The starting design is a nanobody that lays its long CDR3 loop along a strand of its target, a minor tail protein.

Target sequence: MALDGGPQLHVRERVFLRVNVFSDTPDRAMSLARRVEAVLADGVDGDPVVFCRRSTGPDLLVDGARFDVYSLFELICRPVESE

Starting nanobody: QVQLVESGGGLVQPGGSLRLSCAASGSISDIHLIGWYRQAPGKQRELVAHILSDGRTGYADSVKGRFTISRDNAKNTVYLQMNSLKPEDTAVYYCNEQAYLELDGGLITISADYSWGQGTQVTVSS

In silico complex, binder last:
Amino acid sequence: MALDGGPQLHVRERVFLRVNVFSDTPDRAMSLARRVEAVLADGVDGDPVVFCRRSTGPDLLVDGARFDVYSLFELICRPVESE
Amino acid sequence: QVQLVESGGGLVQPGGSLRLSCAASGSISDIHLIGWYRQAPGKQRELVAHILSDGRTGYADSVKGRFTISRDNAKNTVYLQMNSLKPEDTAVYYCNEQAYLELDGGLITISADYSWGQGTQVTVSS
């Protein structure tokens, strides 16, 4: 019985997605960063993204008079080309 | 697909100037954001400057007042003018395209860490 068909020949890519949100207020920057995370989480449907988690942040940084909220997401994606 | 190629690096003394070029293989007028990044040995890659398609610019605090980013759509090139160079500016400099979205008064940028070119080396030594 060939339940699994054989070895897994597909190579999935691990991609780190750097997301920065810049705004003139820290509240707006943080709010948008949370919305981006929600959109990414909703987009995990197996094609091409099969897994997504936030591995860093959200971290608030100050760049002069601007606020920068930085998040790093780890994604596992189906490759664009398969063997 | 538009490709971006860095050039213009070199060896200079402290206080010197260099102009880096980010030349595109096609039109850059629809590219939303082009940024210059740098990476010194043993350090993480950091944003130095960016320029949006509408001409707005941003700079890291460490380079404000010394570096100027500009774009020439007719030549499909983005430039980084680096003045008053310091040894701390020594790094490989990269340019890269990023997606961006403006929403509710905020700018959201997204880049993937696996897609970078060869870069151009800038060395500032006394």

Residues are numbered sequentially along each chain, not by an antibody scheme. The nanobody's Leu107, Thr109, Ser111 and Asp113 pair backbone to backbone with the target's Phe22, Asn20, Arg18 and Phe16. Between them, Ile108 and Ile110 rest on hydrophobic target side chains, while Leu103 and Asp104 reach a target helix. All structures here are computed, and each effect comes from comparing scores of predicted interfaces, not from measurement. Every step alters the incumbent, the best nanobody so far.

The first step makes two replacements, Leu103Met and Leu107Tyr. Leu103 sits against the target's helical Leu32, and Leu107 against its Phe22. The pair is predicted to be harmful, and no reliable binding pose emerges. A more flexible methionine or a bulkier tyrosine may fit less well, but their effects cannot be separated.

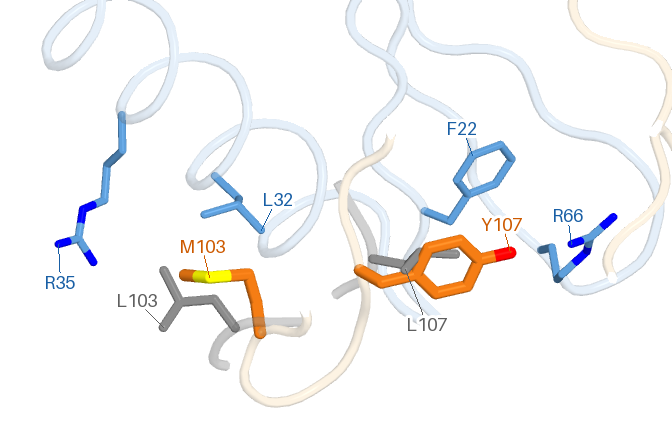
Leu103Met and Leu107Tyr near target Phe22 and Leu32, with old side chains gray, new ones orange and target residues blue. In every panel, a dashed line is a polar contact in that particular model; the discussion ignores those that don't recur across predictions.

Step two tries Gln98Glu and Ala112Asn in CDR3. Gln98 has no consistent target contact, and Ala112 only grazes the target's Val15, Phe16 and Leu17. This design is predicted to bind far better and becomes the incumbent. Neither new side chain makes a firm contact, but in the nanobody's framework Leu47 now meets target Phe22, and Asp61 hydrogen-bonds to the backbone of target Asp63. The benefit may be indirect, through how the nanobody settles.

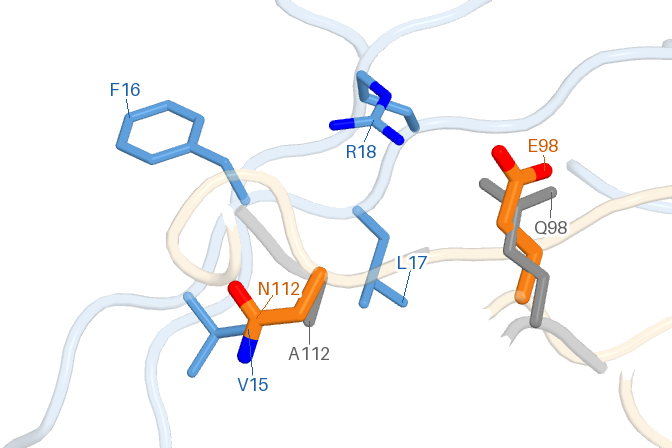
Gln98Glu and Ala112Asn beside the target strand from Val15 to Arg18.

Next come Ser53Gly and Tyr114Asn. Ser53, in CDR2, has no lasting contact, while Tyr114 now leans on the target's Phe16. The variant comes out behind in the prediction. Asn114 only brushes target Arg14 and Phe16, so aromatic packing is lost, though the glycine could also contribute.

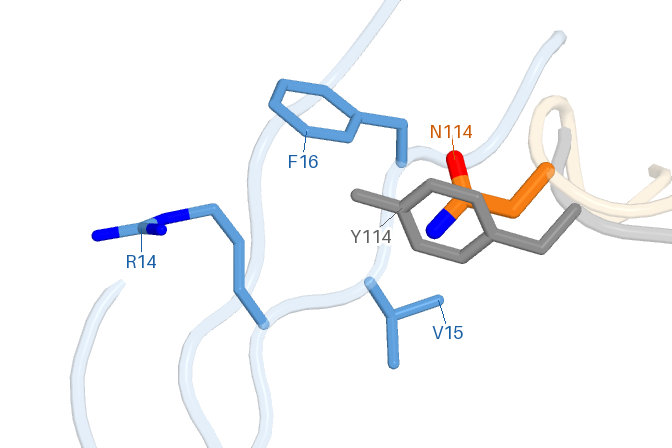
Tyr114Asn near target Arg14, Val15 and Phe16.

Step four combines His32Lys, Leu52Pro, Asn112Ala and Tyr114Asn. His32 and Leu52 do not engage the target, Asn112 skims its strand, and Tyr114 lies on its Phe16. The set is predicted to weaken binding. Positions 112 and 114 make only glancing contacts, and the nanobody's Thr109 loses its packing against target Phe22. Proline may disturb CDR2, or undoing Ala112Asn may cost something.

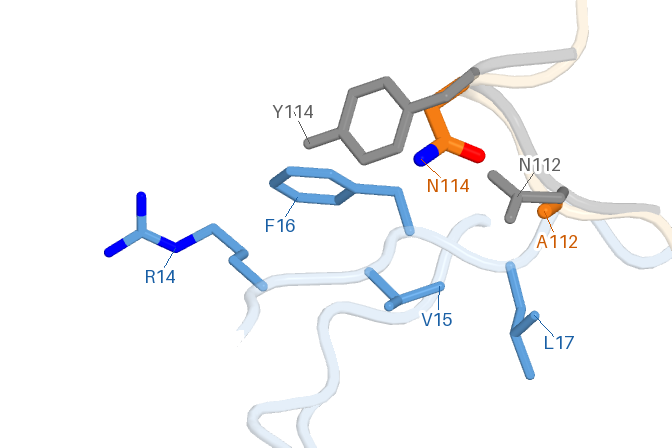
Asn112Ala and Tyr114Asn alongside target Arg14 to Leu17.

Step five brings Leu107Met, Ile108Val, Ile110Val and Tyr114Pro. On the target, Leu107 covers Phe22, Ile108 meets Val21 and Val36, Ile110 meets Leu17 and Val19, and Tyr114 touches Phe16. The result is far inferior by the score, with no dependable pose. Shortening both isoleucines plausibly leaves the hydrophobic surface underfilled, and proline could distort the end of the paired strand.

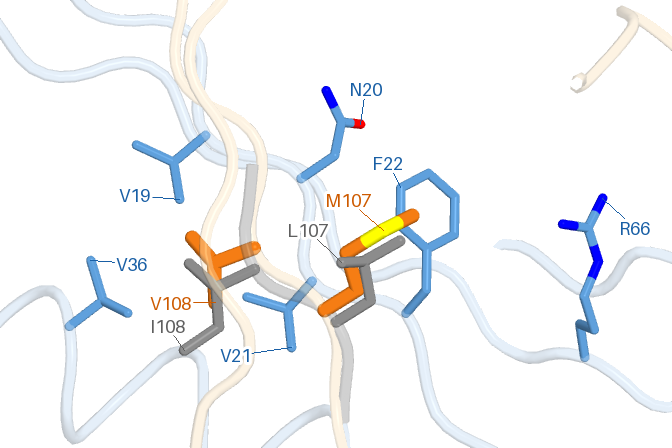
Leu107Met and Ile108Val by target Val21, Phe22 and Val36.

Step six takes just His32Lys, at a position with no steady contact, and Tyr114Asn, at the ring resting on target Phe16. The pair is predicted to be harmless, and the incumbent stays. Asn114 hydrogen-bonds to the backbone of target Arg14 and Phe16, and framework Tyr37 picks up target Arg18. The tyrosine at 114 thus looks dispensable, which points to Leu52Pro or Asn112Ala as the trouble in step four.

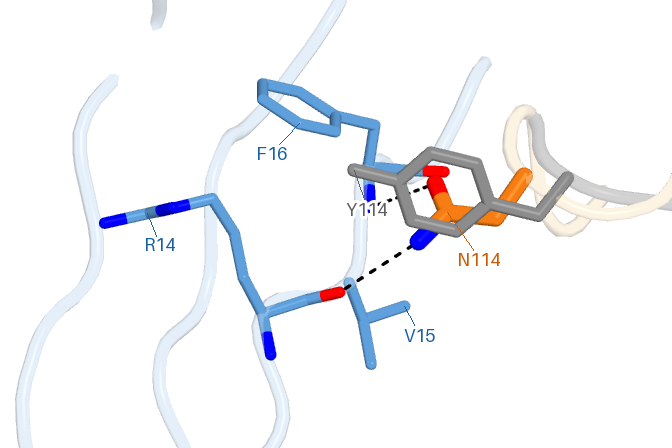
Tyr114Asn next to target Arg14 and Phe16.

Step seven joins Ile31Gly, Ser53Gly, Gly58Asp and Tyr114Asn. Ile31 and Ser53 lack regular contacts, Gly58 in CDR2 just reaches the target's Arg66, and Tyr114 still packs against its Phe16. The combination is predicted to strengthen binding, and all four replacements carry forward. Asp58 forms a salt bridge with Arg66, while the other three hold no steady contact. The charge pair is an appealing explanation, but this step does not isolate it.

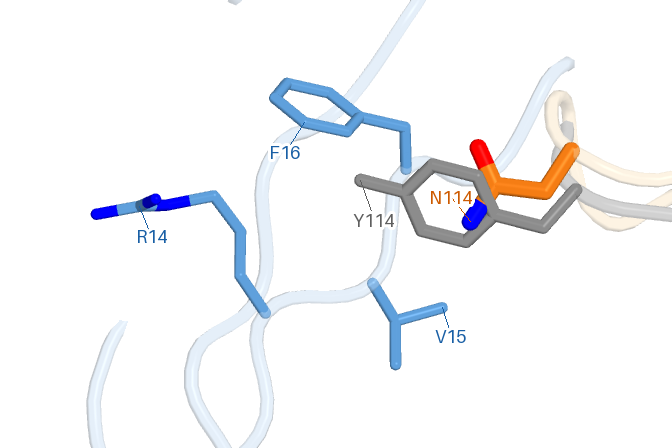
Tyr114Asn with target Arg14, Val15 and Phe16.

Glu98Phe and Thr109Ile follow. In this incumbent, Glu98 forms a salt bridge with the target's Arg18, and Thr109 bonds to the backbone of its Asn20 while touching its Phe22. The variant is predicted to bind worse. Ile109 keeps both contacts, but Phe98 finds no partner, and the framework contacts gained in step two disappear. Losing the acid near Arg18 is the likelier cause.

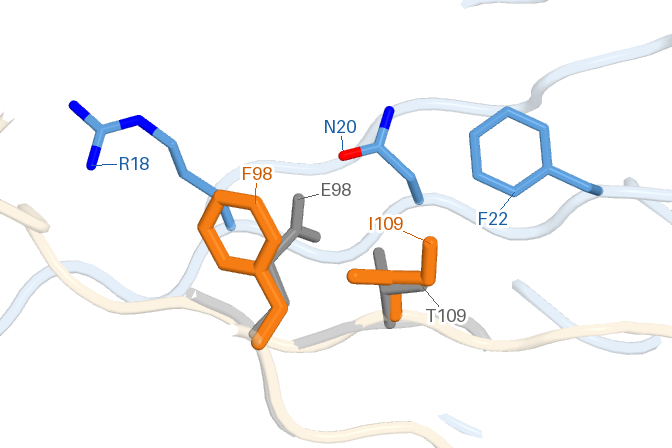
Glu98Phe and Thr109Ile near target Arg18, Asn20 and Phe22.

Step nine is Asp58Gly alone, removing the side chain that pairs with target Arg66. The prediction is essentially unchanged, and the incumbent keeps its aspartate. Gly58 hardly touches the arginine, so the salt bridge appears to add little, perhaps because water competes for both charges. The gain in step seven is therefore left unexplained by the contacts.

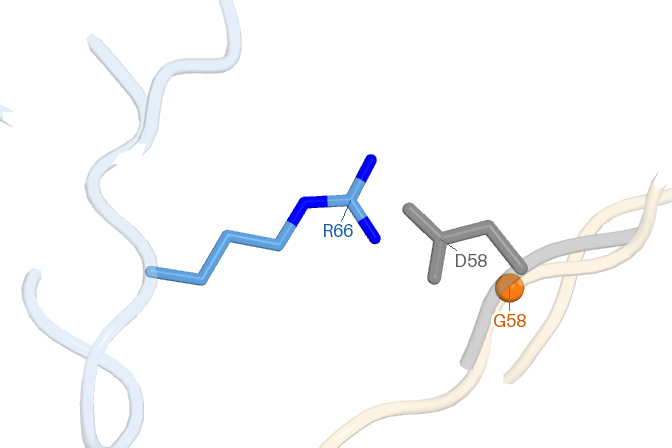
Asp58Gly beside target Arg66.

Step ten pairs Leu103Phe with Ile108Ser. Leu103 contacts the target's Leu32, and Ile108 bridges its strand and helix at Val21 and Val36. This design comes out far behind in the prediction. Phe103 reaches both Leu32 and Val21, but Ser108 makes only faint contacts. The nanobody's Asp104 also loses its salt bridge to target Arg35, and Thr109 slips off target Phe22. A small polar serine probably cannot fill the greasy gap, though phenylalanine may share the blame.

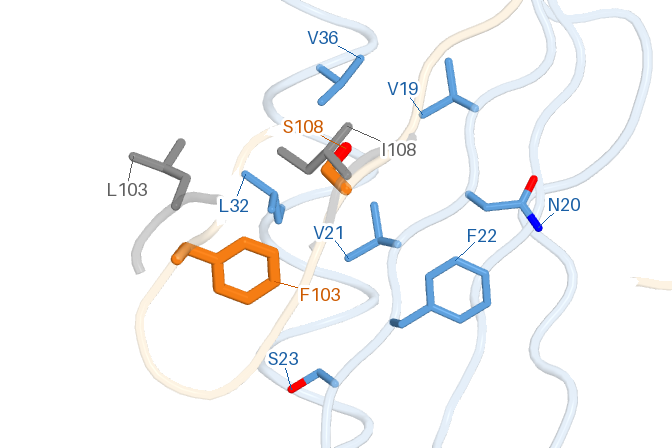
Leu103Phe and Ile108Ser among target Val21, Leu32 and Val36.

Step eleven tests Asp113Leu. Here Asp113 bonds to the backbone of the target's Phe16 and packs against that residue and target Leu72. The replacement is predicted to be harmless but is not adopted. Leucine preserves all these contacts, and the nanobody's Tyr59 gains a backbone hydrogen bond with target Arg66 as Lys64 nears the same positive charge. Position 113 seems to work largely through its backbone.

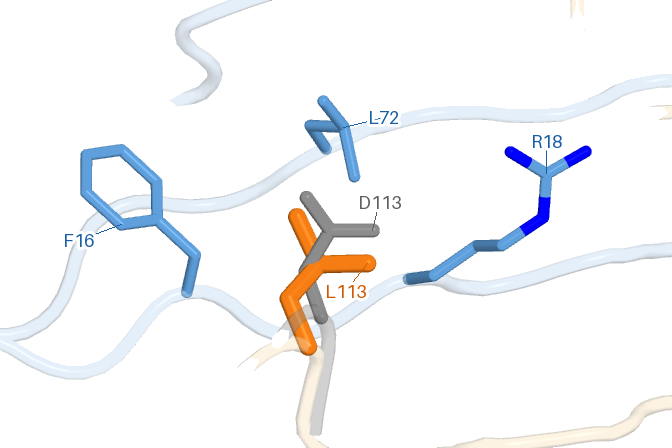
Asp113Leu near target Phe16, Arg18 and Leu72.

Step twelve is Leu52Phe, at a CDR2 position with no stable target contact. It is predicted to be helpful and joins the incumbent. Phe52 does not engage the target either, yet framework Tyr37 now packs against target Phe22, and Ser62 hydrogen-bonds to target Asp63. The larger ring may act within the nanobody, adjusting how its framework meets the target.

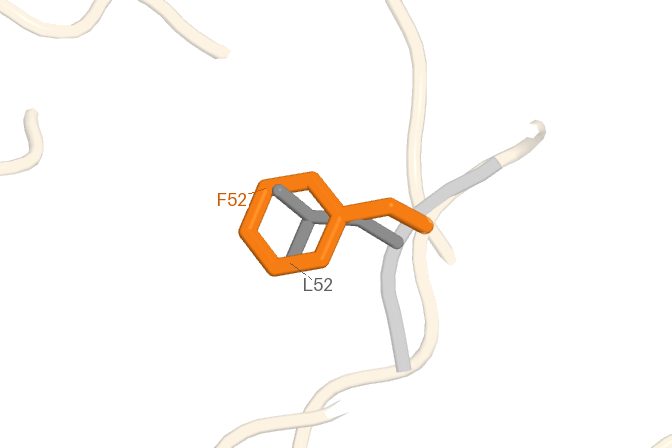
Leu52Phe, with no target residue close enough to be drawn.

Step thirteen couples Ser111Ala with Asp113Leu. Ser111 pairs with the backbone of the target's Arg18, and Asp113 now has a salt bridge to that arginine besides its earlier contacts. The variant is inferior by the score. Both backbone bonds survive, but the salt bridge gives way to packing. In the framework, Tyr37 and Trp116 lose contacts while Gln44 and Arg45 gain others. Since Asp113Leu was tolerated before, suspicion falls on Ser111Ala, although the incumbent has changed since then.

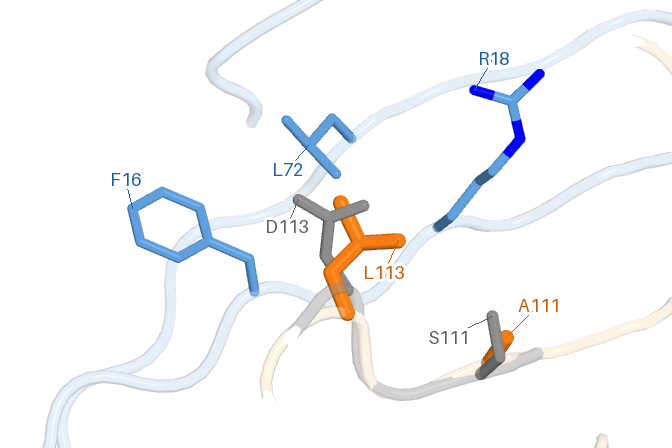
Ser111Ala and Asp113Leu by target Phe16, Arg18 and Leu72.

Step fourteen introduces Asp58Phe, Leu107Val, Ile110Glu and Ser111Met. The old residues contact, respectively, the target's Arg66, its Phe22, its Leu17 and Val19, and its Arg18 backbone. The design is predicted to bind far worse and finds no convincing pose. Glutamate at 110 is the chief suspect, because burying a charge against leucine and valine is costly, but any of the four could contribute.

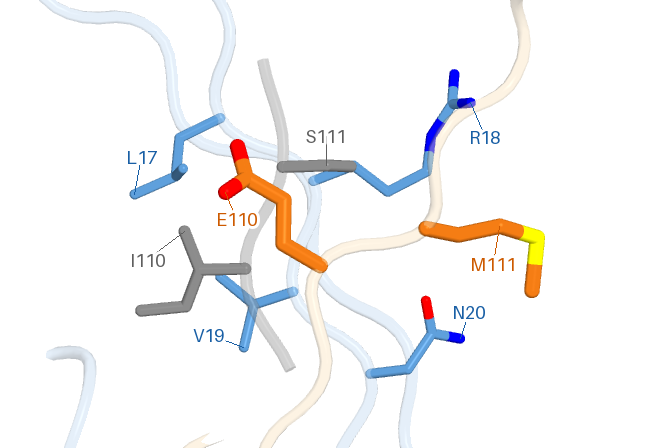
Ile110Glu and Ser111Met along target Leu17 to Asn20.

In step fifteen, Leu103Gly and Leu107Gln replace the leucines lying on target Leu32 and Phe22. The pair is predicted to be very harmful, again leaving the pose uncertain. Glycine offers no side chain and glutamine is polar, so two hydrophobic contacts are probably weakened at once.

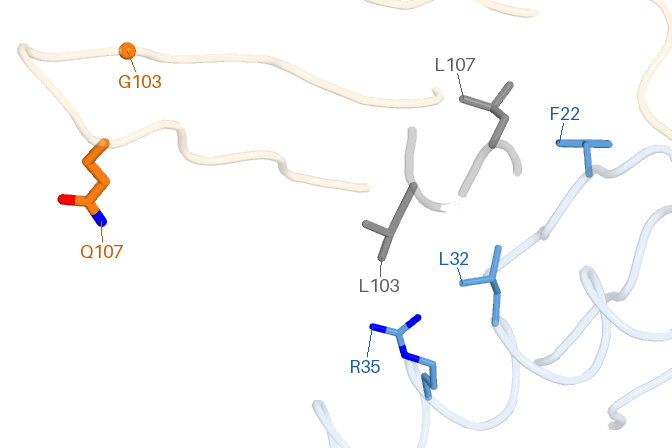
Leu103Gly and Leu107Gln, laid onto the earlier design's pose, near target Phe22, Leu32 and Arg35.

Step sixteen makes Leu103Phe, Asp104Ile, Leu107Ile and Ser111Ala. Asp104 hydrogen-bonds to the backbone of the target's Arg28 and forms a salt bridge with its Arg35, while the other three hold its Leu32, Phe22 and Arg18. The variant falls far behind in the prediction. The nanobody shifts position, and none of the four new residues keeps a steady contact. Losing the acid and reshaping both leucines may unseat the loop, so hydrophobicity alone seems insufficient.

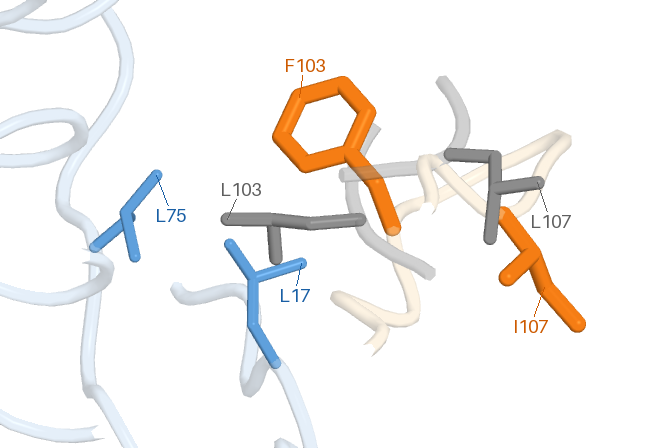
Leu103Phe and Leu107Ile, with the old binder laid onto the new pose, near target Leu17 and Leu75.

Step seventeen tries Ile110Leu and Asp113His. Ile110 sits on the target's Leu17 and Val19, and Asp113 contacts its Phe16, Leu72 and Arg18. The two designs come out level in the prediction, so the incumbent stands. Leu110 covers the same patch, and His113 keeps the backbone bond while packing against Arg18 without a salt bridge. That charge pair appears optional.

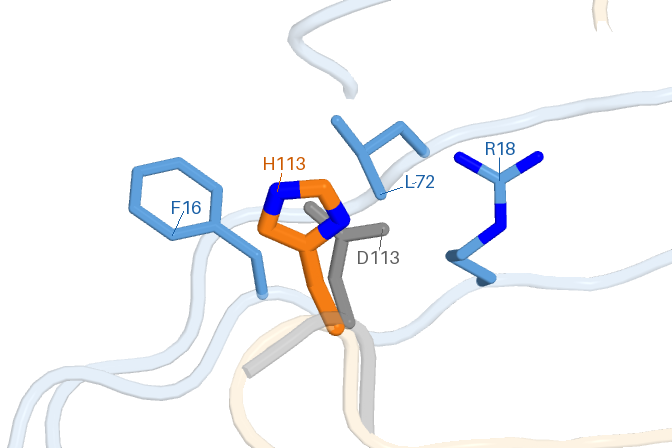
Asp113His beside target Phe16, Arg18 and Leu72.

The best design overall is the one from step twelve, carrying Ile31Gly, Leu52Phe, Ser53Gly, Gly58Asp, Gln98Glu, Ala112Asn and Tyr114Asn. It has a confidently modelled interface and is predicted to bind far better than the start.

Final nanobody: QVQLVESGGGLVQPGGSLRLSCAASGSISDGHLIGWYRQAPGKQRELVAHIFGDGRTDYADSVKGRFTISRDNAKNTVYLQMNSLKPEDTAVYYCNEEAYLELDGGLITISNDNSWGQGTQVTVSS

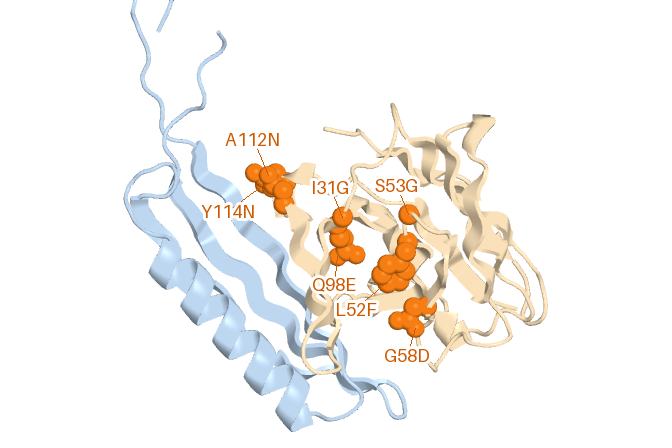
The whole final complex, with the target pale blue, the binder pale orange and side chains that differ from the start as orange spheres.

Against this target, the predictions favor a CDR3 that pairs through binder positions 107, 109, 111 and 113 with the target strand from Phe16 to Phe22. They favor leucines at 103 and 107 for target Leu32 and Phe22, isoleucine at 108 for Val21 and Val36, and isoleucine or leucine at 110 for Leu17 and Val19. Small, polar or charged replacements at these four sites are best avoided, and even other hydrophobic residues mostly fare poorly, though all were tested in combinations.

Asp104, facing target Arg35, is worth keeping, as are Glu98, Ser111 and Asn112, on less direct evidence. Binder positions 58, 113 and 114 are more forgiving, and the salt bridges at 58 and 113 appear to add little. Outside CDR3, the predictions favor phenylalanine at 52, with proline suspect there, and a framework that settles against target Phe22 and Asp63.